Q: The target is a PIN domain-containing protein from Chloroflexota: MMRIDVALEGVARLGVDSAPFIYYIEEHPTYLAHVAPVFLAADTAQIELVTSTITVSEVLIHPLRLGADHLRDEYLDLFLNSANLEIQSIDIDVAQRAAALRVAHNIRLPDALQIGAALHAGCTAFLTNDRQLSRVNDLRVLIVDDFDPV

The starting design is this minibinder: QEIKRVKEIYDILFGDDEDDEEAYEKLQEMREKFEKISKGSGKNRFVALALRKKLEILEKRLAKRRKKK

Predicted starting complex, target first:
């Protein structure tokens, strides 16, 4: 297996699912080391990360259930203030793309919205740890677990 | 340059084999320089978060080792 930074060569804009952010921000014991090169590439302006407003909702569920205000504020600070991270809104064009993706690939609608947002924002790759999304071929799907950790 | 320093911080944060005291001292020194780089630009936000969290963990570990029961 290769590290993910090697797989990202030539990718200018990367769509990112909710899980890679959770792994990084909440320091997942296994997957933090797998995703760290992605965030290094963003920090060094080698890649633009794109995610959707669905990610914002998904990452906040756990902090809200726990009353973990500090963690909630960390997520919001990163999403609102990071230079190389774009939050794509779910507008009617993204919604239309998501419907087509669901029809073509029989994926769940939230996943279709995430990928549709990435496509709408011009991403050529999409990072997730949901292996079922590998059947999407509209862009290059990268599965976190397939890559070596740092 | 800035990219090199960010990479060095990442190597310390996610690399193997640093003892806690050595890692703590290196990251403390880098924190001040790093804050100057990231100020007002939105750049390097991901490494800044990880650096703060790692320093907190190391501070707790080192304090616990000095207080051994």
């Amino acid at each position: 297996m290769m590290r993910i930074d090697v797989a990202l060569e030539g990718v200018a804009r990367l769509g990112v699912d909710s899980a890679p952010f959770i792994y990084y921000i909440e320091e997942h014991p296994t997957y933090l080391a797998h995703v760290a090169p992605v965030f290094l590439a963003a920090d060094t302006a080698q890649i633009e990360l794109v995610t959707s407003t669905i990610t914002v909702s998904e990452v906040l569920i756990h902090p809200l259930r726990l009353g973990a205000d500090h963690l909630r504020d960390e997520y919001l600070d990163l999403f609102l203030n990071s230079a190389n991270l774009e939050i794509q809104s779910i507008d009617i064009d993204v919604a239309q793309r998501a419907a087509a993706l669901r029809v073509a690939h029989n994926i769940r609608l939230p996943d279709a919205l995430q990928i549709g947002a990435a496509l709408h924002a011009g991403c050529t790759a999409f990072l997730t740890n949901d292996r079922q999304l590998s059947r999407v071929n509209d862009l290059r799907v990268l599965i976190v677990d397939d890559f070596d950790p740092v | 340059q800035e990219i090199k320093r960010v990479k060095e911080i990442y190597d310390i944060l996610f690399g193997d084999d640093e003892d806690d005291e050595e890692a703590y001292e290196k990251l403390q020194e880098m924190r001040e320089k790093f804050e100057k780089i990231s100020k007002g630009s939105g750049k390097n936000r991901f490494v800044a978060l990880a650096l703060r969290k790692k320093l907190e963990i190391l501070e707790k570990r080192l304090a616990k080792r000095r207080k051994k029961k």

All structures and outcomes here are computer predictions rather than measurements.

The first step combines G42N and R45Y. The binder's loop residue G42 forms a backbone hydrogen bond with target A83, while its R45, in helix 3, engages target D43, D77 and S82. Are these replacements predicted to help, hinder or do neither?

A: Neither, really, so the baseline stays. Y45 rests against target D43 and loses arginine's salt bridge to D77, and N42 only grazes target N81. The binder's N44 gains hydrogen bonds to target D77 and N81, which may compensate.

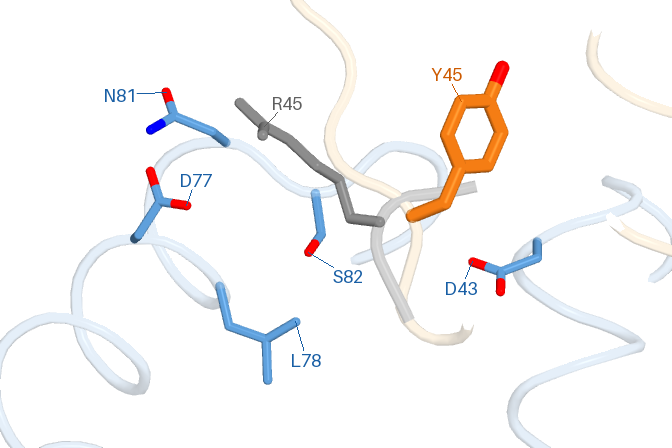
R45Y near target D43, D77 and S82, with the old side chain gray, the new one orange and target residues blue. Dashes in these pictures mark polar contacts in a single prediction; some don't hold up in repeat predictions, and the text doesn't count them.

Q: The binder's F46, in helix 3, nestles among target residues including F21, Y24, F39 and L78. How is predicted binding affected by F46W?

A: Very negatively. No reliable pose emerges, so there are no new contacts to read. The larger ring may be hard to seat in this version of the binder.

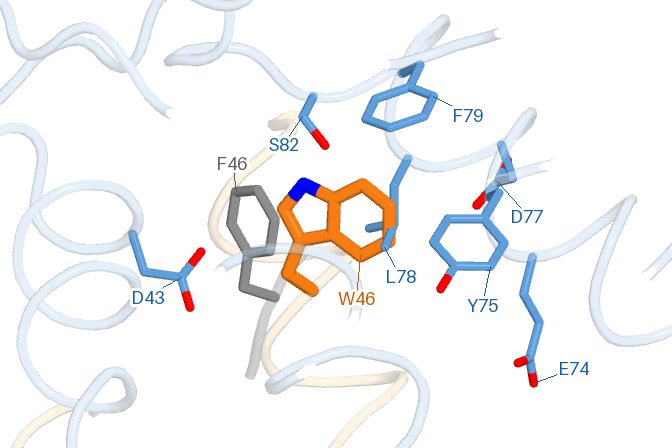
F46W laid onto the earlier pose, near target D43, L78 and F79.

Q: The binder's loop residue N44 only brushes target D43. Does N44F make the binder less effective in the predictions?

A: No, more effective, and it becomes the baseline. F44 lies against target D43, although the binder's L49 loses touch with target L78. The broad ring probably covers more surface than asparagine and may steady the loop leading into helix 3.

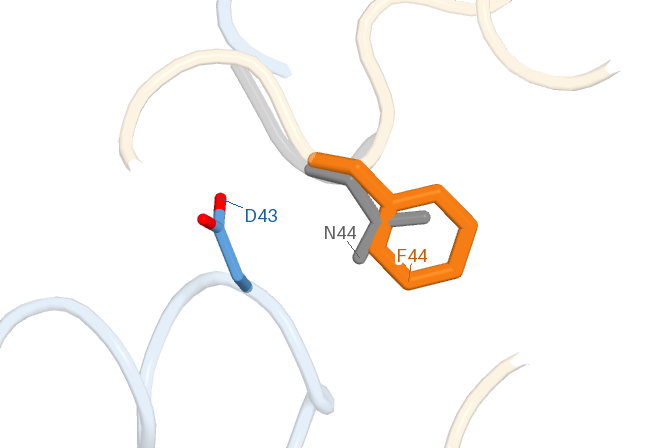
N44F beside target D43.

Q: On this baseline, the binder's F46 sits against target Y24, F39, D43, L49 and L78. Does the F46K variant show enhanced predicted affinity?

A: No, greatly diminished, with no dependable pose. The pocket is mostly hydrophobic, so lysine would probably have to bury its charge while giving up the ring's packing.

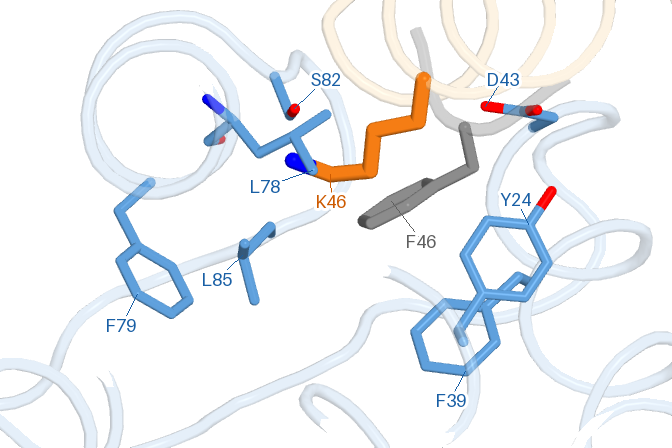
F46K laid onto the earlier pose, among target Y24, F39, D43 and L78.

Q: The binder's F44 leans on target D43. Is F44R expected to make a better binder?

A: No, a far worse one, without a trustworthy pose. Arginine beside aspartate looks attractive, but proximity doesn't guarantee a salt bridge. This spot seems better served by a compact ring than by a long, flexible, charged chain.

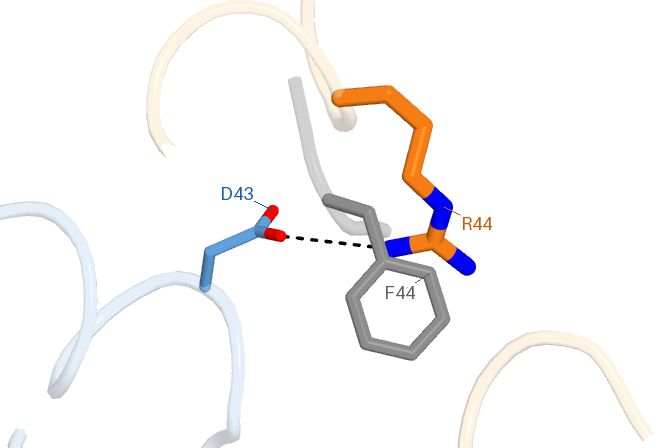
F44R with target D43.

Q: In helix 3, the binder's R52 forms a salt bridge with target E74. With R52S, is it predicted to hold on as well as before?

A: No, much less well, and no convincing complex forms. Serine is too short and lacks the charge to replace that bridge, which suggests that positive charge facing target E74 matters.

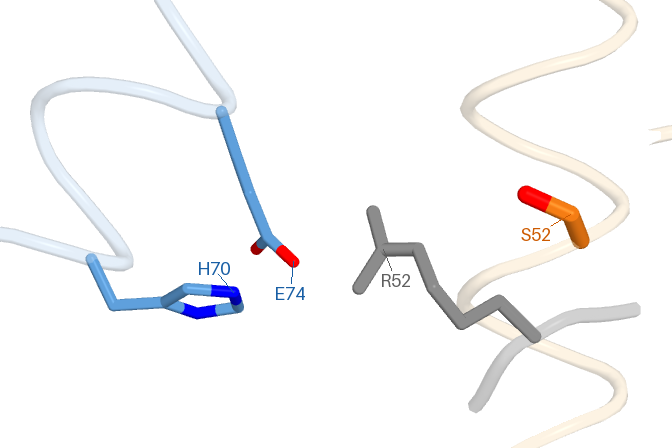
R52S laid onto the earlier pose, near target H70 and E74.

Q: The binder's F46 still touches target Y24, F39, D43, L49 and L78, with F44 nearby. What is the predicted verdict on F46W here: help, hindrance or neither?

A: A help, and it joins the baseline. W46 keeps the backbone-mediated hydrogen bonds with target Y24 and D43 and extends to F21, I25 and L85, apparently filling the pocket more fully. The only sequence difference from the earlier tryptophan variant is N44F, so the larger ring seems to depend on that neighbor.

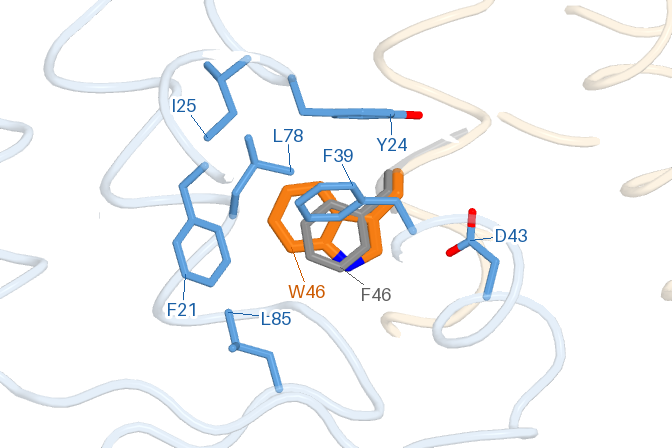
F46W among target F21, Y24, I25, F39, L78 and L85.

Q: The binder's R45 forms a salt bridge with target D77 and lies along N81 and S82. How does R45S affect modelled binding?

A: Very negatively. S45 hydrogen-bonds to target D43, but the bridge is gone and the binder shifts, with its I3 and K7 leaving target T44. Since tyrosine was tolerated here alongside G42N, lost bulk may matter as well as lost charge.

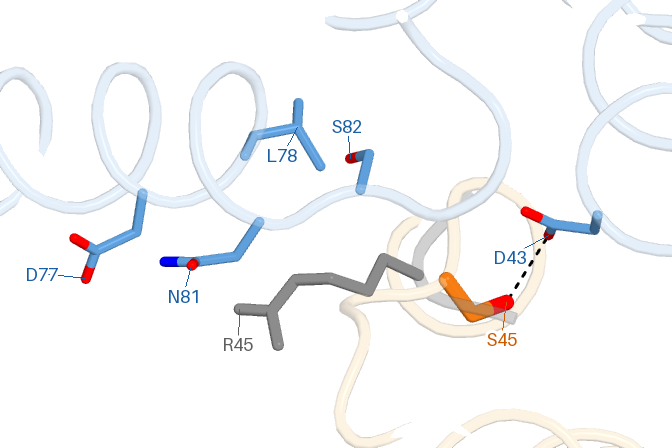
R45S near target D43, D77, N81 and S82.

Q: Next come G42N and L49F together. The binder's G42 bonds to the backbone of target A83, and its L49, in helix 3, touches target Y24, I25 and E74. Is the pair predicted to make the binder less effective?

A: No, more effective, and both enter the baseline. N42 keeps the backbone bond and adds packing against target S82 and A83, while F49 reaches target L78 too. The added surface plausibly outweighs the hydrogen bonds that the binder's Y10 loses to target Y24 and D43, but neither replacement can be credited alone.

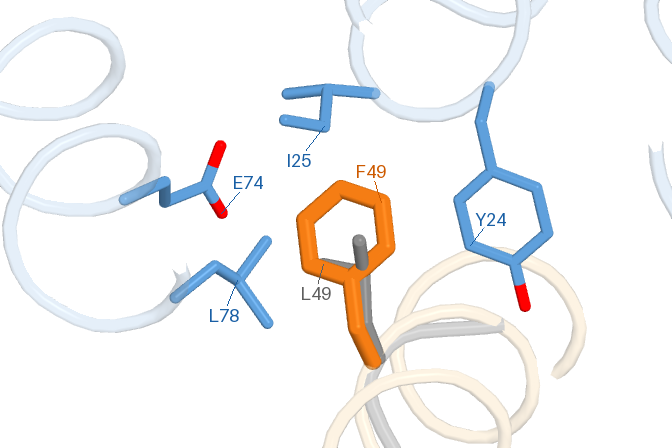
L49F against target Y24, I25, E74 and L78.

Q: In helix 1, the binder's Y10 rests on target A36 and L40. Does Y10E show enhanced computed affinity over the baseline?

A: No, diminished. E10 forms a salt bridge with target R3 and touches L40 and V150, but leaves A36. The new charge pair apparently cannot make up for removing a ring from a nonpolar patch.

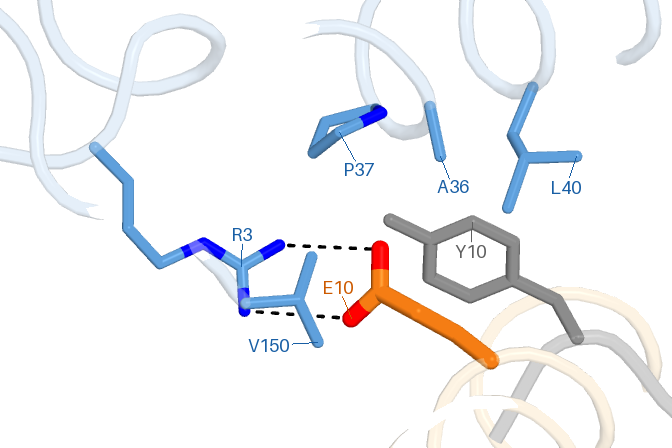
Y10E near target R3, A36, L40 and V150.

Q: The binder's I3, near the start of helix 1, touches target T44. Does I3V make a better binder in the predictions?

A: No, it's about the same, and the baseline keeps isoleucine. V3 still meets target T44, so the extra carbon seems to add little.

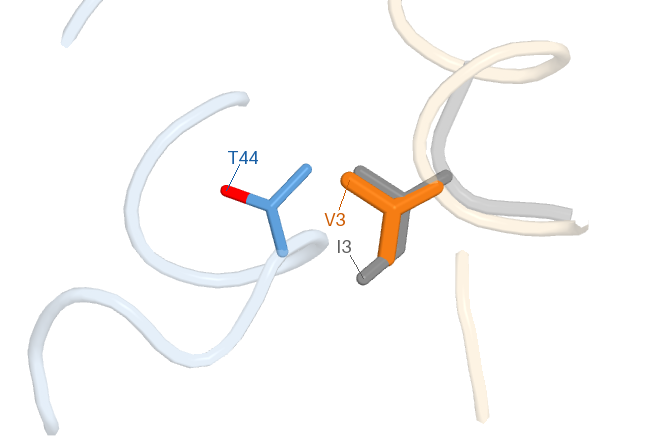
I3V beside target T44.

Q: Take R45S with V47L. The binder's R45 engages target D77, N81 and S82, and its V47 sits against target D43, which hydrogen-bonds to both backbones. Is the variant expected to hold on as well?

A: No, far less well. The backbone bonds survive, but S45 loses target D77 and N81, and L47 no longer packs against D43. The binder's W46 also trades target I25 and S82 for F79. This suggests a disturbed anchor, though the step doesn't separate the two replacements.

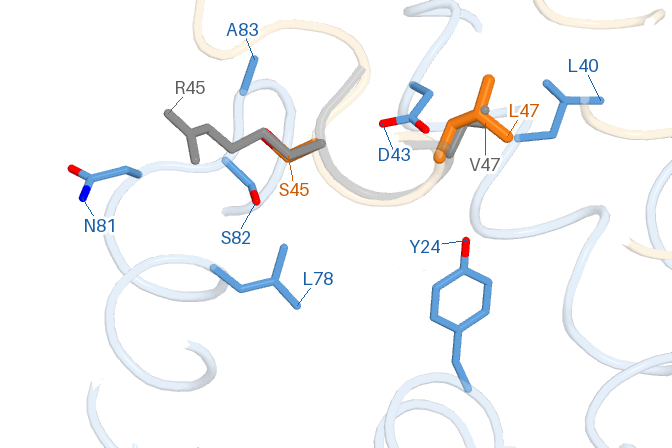
R45S and V47L near target D43, N81 and S82.

Q: Now Y10E with R45S, where the binder's Y10 covers target A36 and L40 and its R45 pairs with target D77. Is that a predicted help, a hindrance or neither?

A: A hindrance. E10 pairs with target R3 but also sits near the like-charged D5, and S45 gives up the bridge to target D77. The drop is milder than in the other R45S variants, which the contacts don't explain.

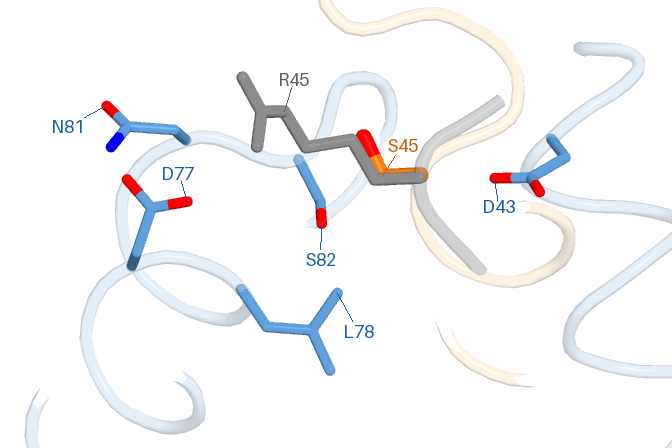
R45S near target D43, D77 and S82.

Q: The binder's loop residue K43 only skims target A83, while its F49 lies against target Y24, I25, E74 and L78. How is predicted binding affected by K43L with F49E?

A: Very negatively, with no credible pose. Glutamate would put negative charge against a hydrophobic patch and beside target E74. That is a plausible cause, though K43L may contribute.

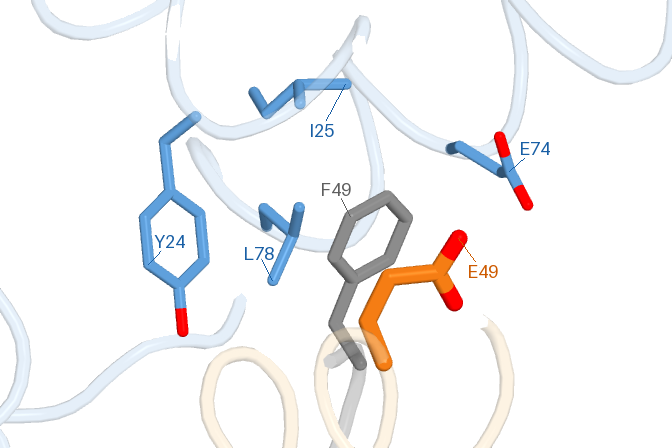
F49E laid onto the earlier pose, near target Y24, I25, E74 and L78.

Q: Consider I3V with I57K. The binder's I3 touches target T44, and its I57, farther along helix 3, hardly reaches target E27. Do they make it less effective, as modelled?

A: No, about equally effective, and the baseline stands. V3 keeps its contact and K57 forms a salt bridge with target E27. As I3V alone changes little, the bridge seems to add little, perhaps because water competes at the interface's edge.

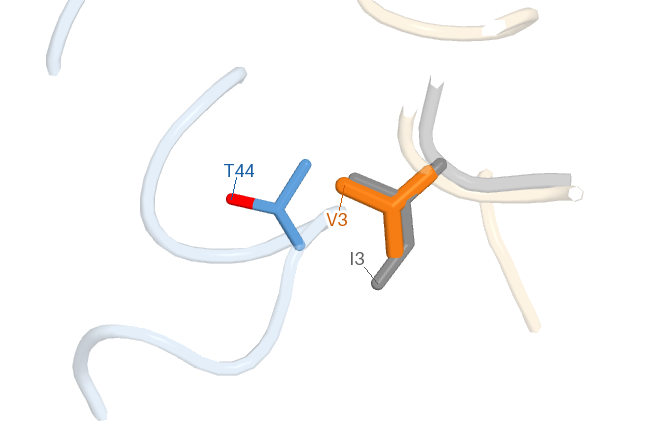
I3V next to target T44.

Q: The binder's V47 meets target D43 through both side chain and backbone. Does V47L alone enhance predicted affinity?

A: No, it diminishes it. L47 keeps the backbone hydrogen bond but loses the side-chain contact. Valine branches closer to the backbone, which probably suits this surface better.

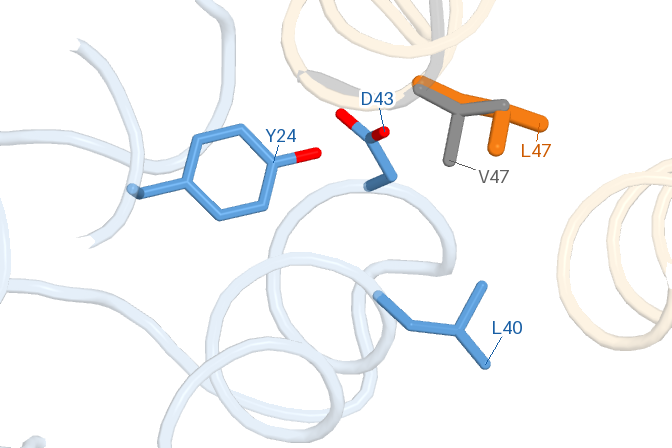
V47L near target Y24, L40 and D43.

Q: The binder's F49 spans target Y24, I25, E74 and L78, and its K53 touches target E27 and forms a salt bridge with E74. Are F49L and K53L together predicted to make a better binder?

A: No, a far worse one. L49 retains only target Y24 and I25, and L53 keeps E27 but cannot pair with E74. Reduced packing and lost charge could both contribute, and their shares are unknown.

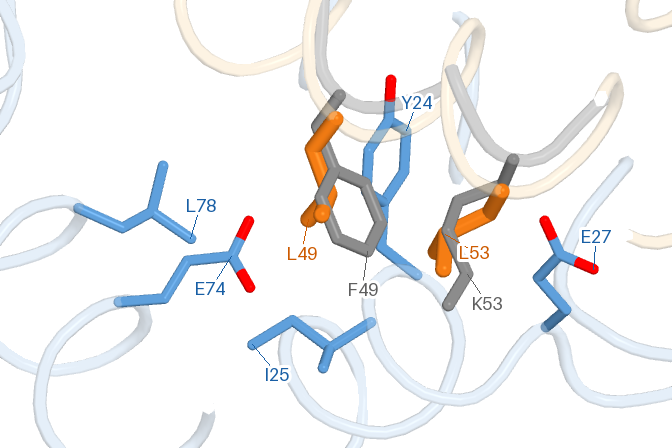
F49L and K53L near target Y24, I25, E27, E74 and L78.

Q: In helix 3, the binder's A50 makes only faint contact with target Y24. With A50L, is the binder expected to hold on as well as before?

A: No, much less well. L50 merely grazes target A36 and V150. The contacts don't explain so large a drop, though the bigger side chain may disturb how the helix sits.

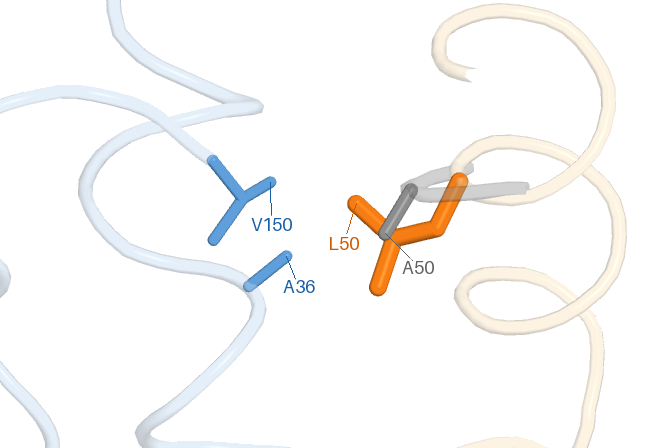
A50L near target A36 and V150, with the old binder laid onto the new pose.

Q: Which design comes out best overall?

A: The baseline carrying G42N, N44F, F46W and L49F. It is predicted to bind far better than the start, with a confidently modelled interface: QEIKRVKEIYDILFGDDEDDEEAYEKLQEMREKFEKISKGSNKFRWVAFALRKKLEILEKRLAKRRKKK

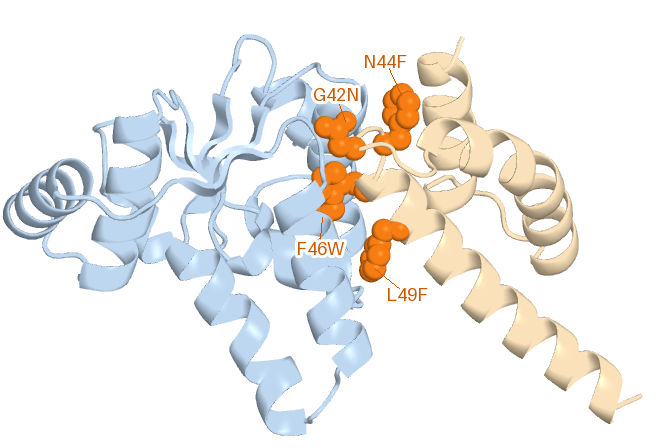
The whole final complex, with the target pale blue, the binder pale orange and side chains that differ from the start as orange spheres.

Q: What does this target want from a binder?

A: The predictions favor an aromatic anchor at binder position 46, in the pocket lined by target F21, Y24, I25, F39 and L78. Tryptophan does best, but only once the binder has F44 against target D43. The binder's F49 extends this hydrophobic contact and its N42 meets target S82 and A83, a gain seen as a pair.

Around that core, the predictions favor backbone hydrogen bonds to target D43, valine at binder position 47 and alanine at 50. Long, positive side chains suit the acidic rim, with the binder's R45 facing target D77 and its R52 and K53 facing target E74. In helix 1, the binder's Y10 and F14 cover the nonpolar patch around target A36, while position 3 accepts isoleucine or valine.

They disfavor lysine at binder position 46, arginine at 44, glutamate at 10 and probably 49, serine at 45 or 52, and leucine at 47 or 50. An added salt bridge is no assurance of better predicted binding, especially when it costs hydrophobic packing.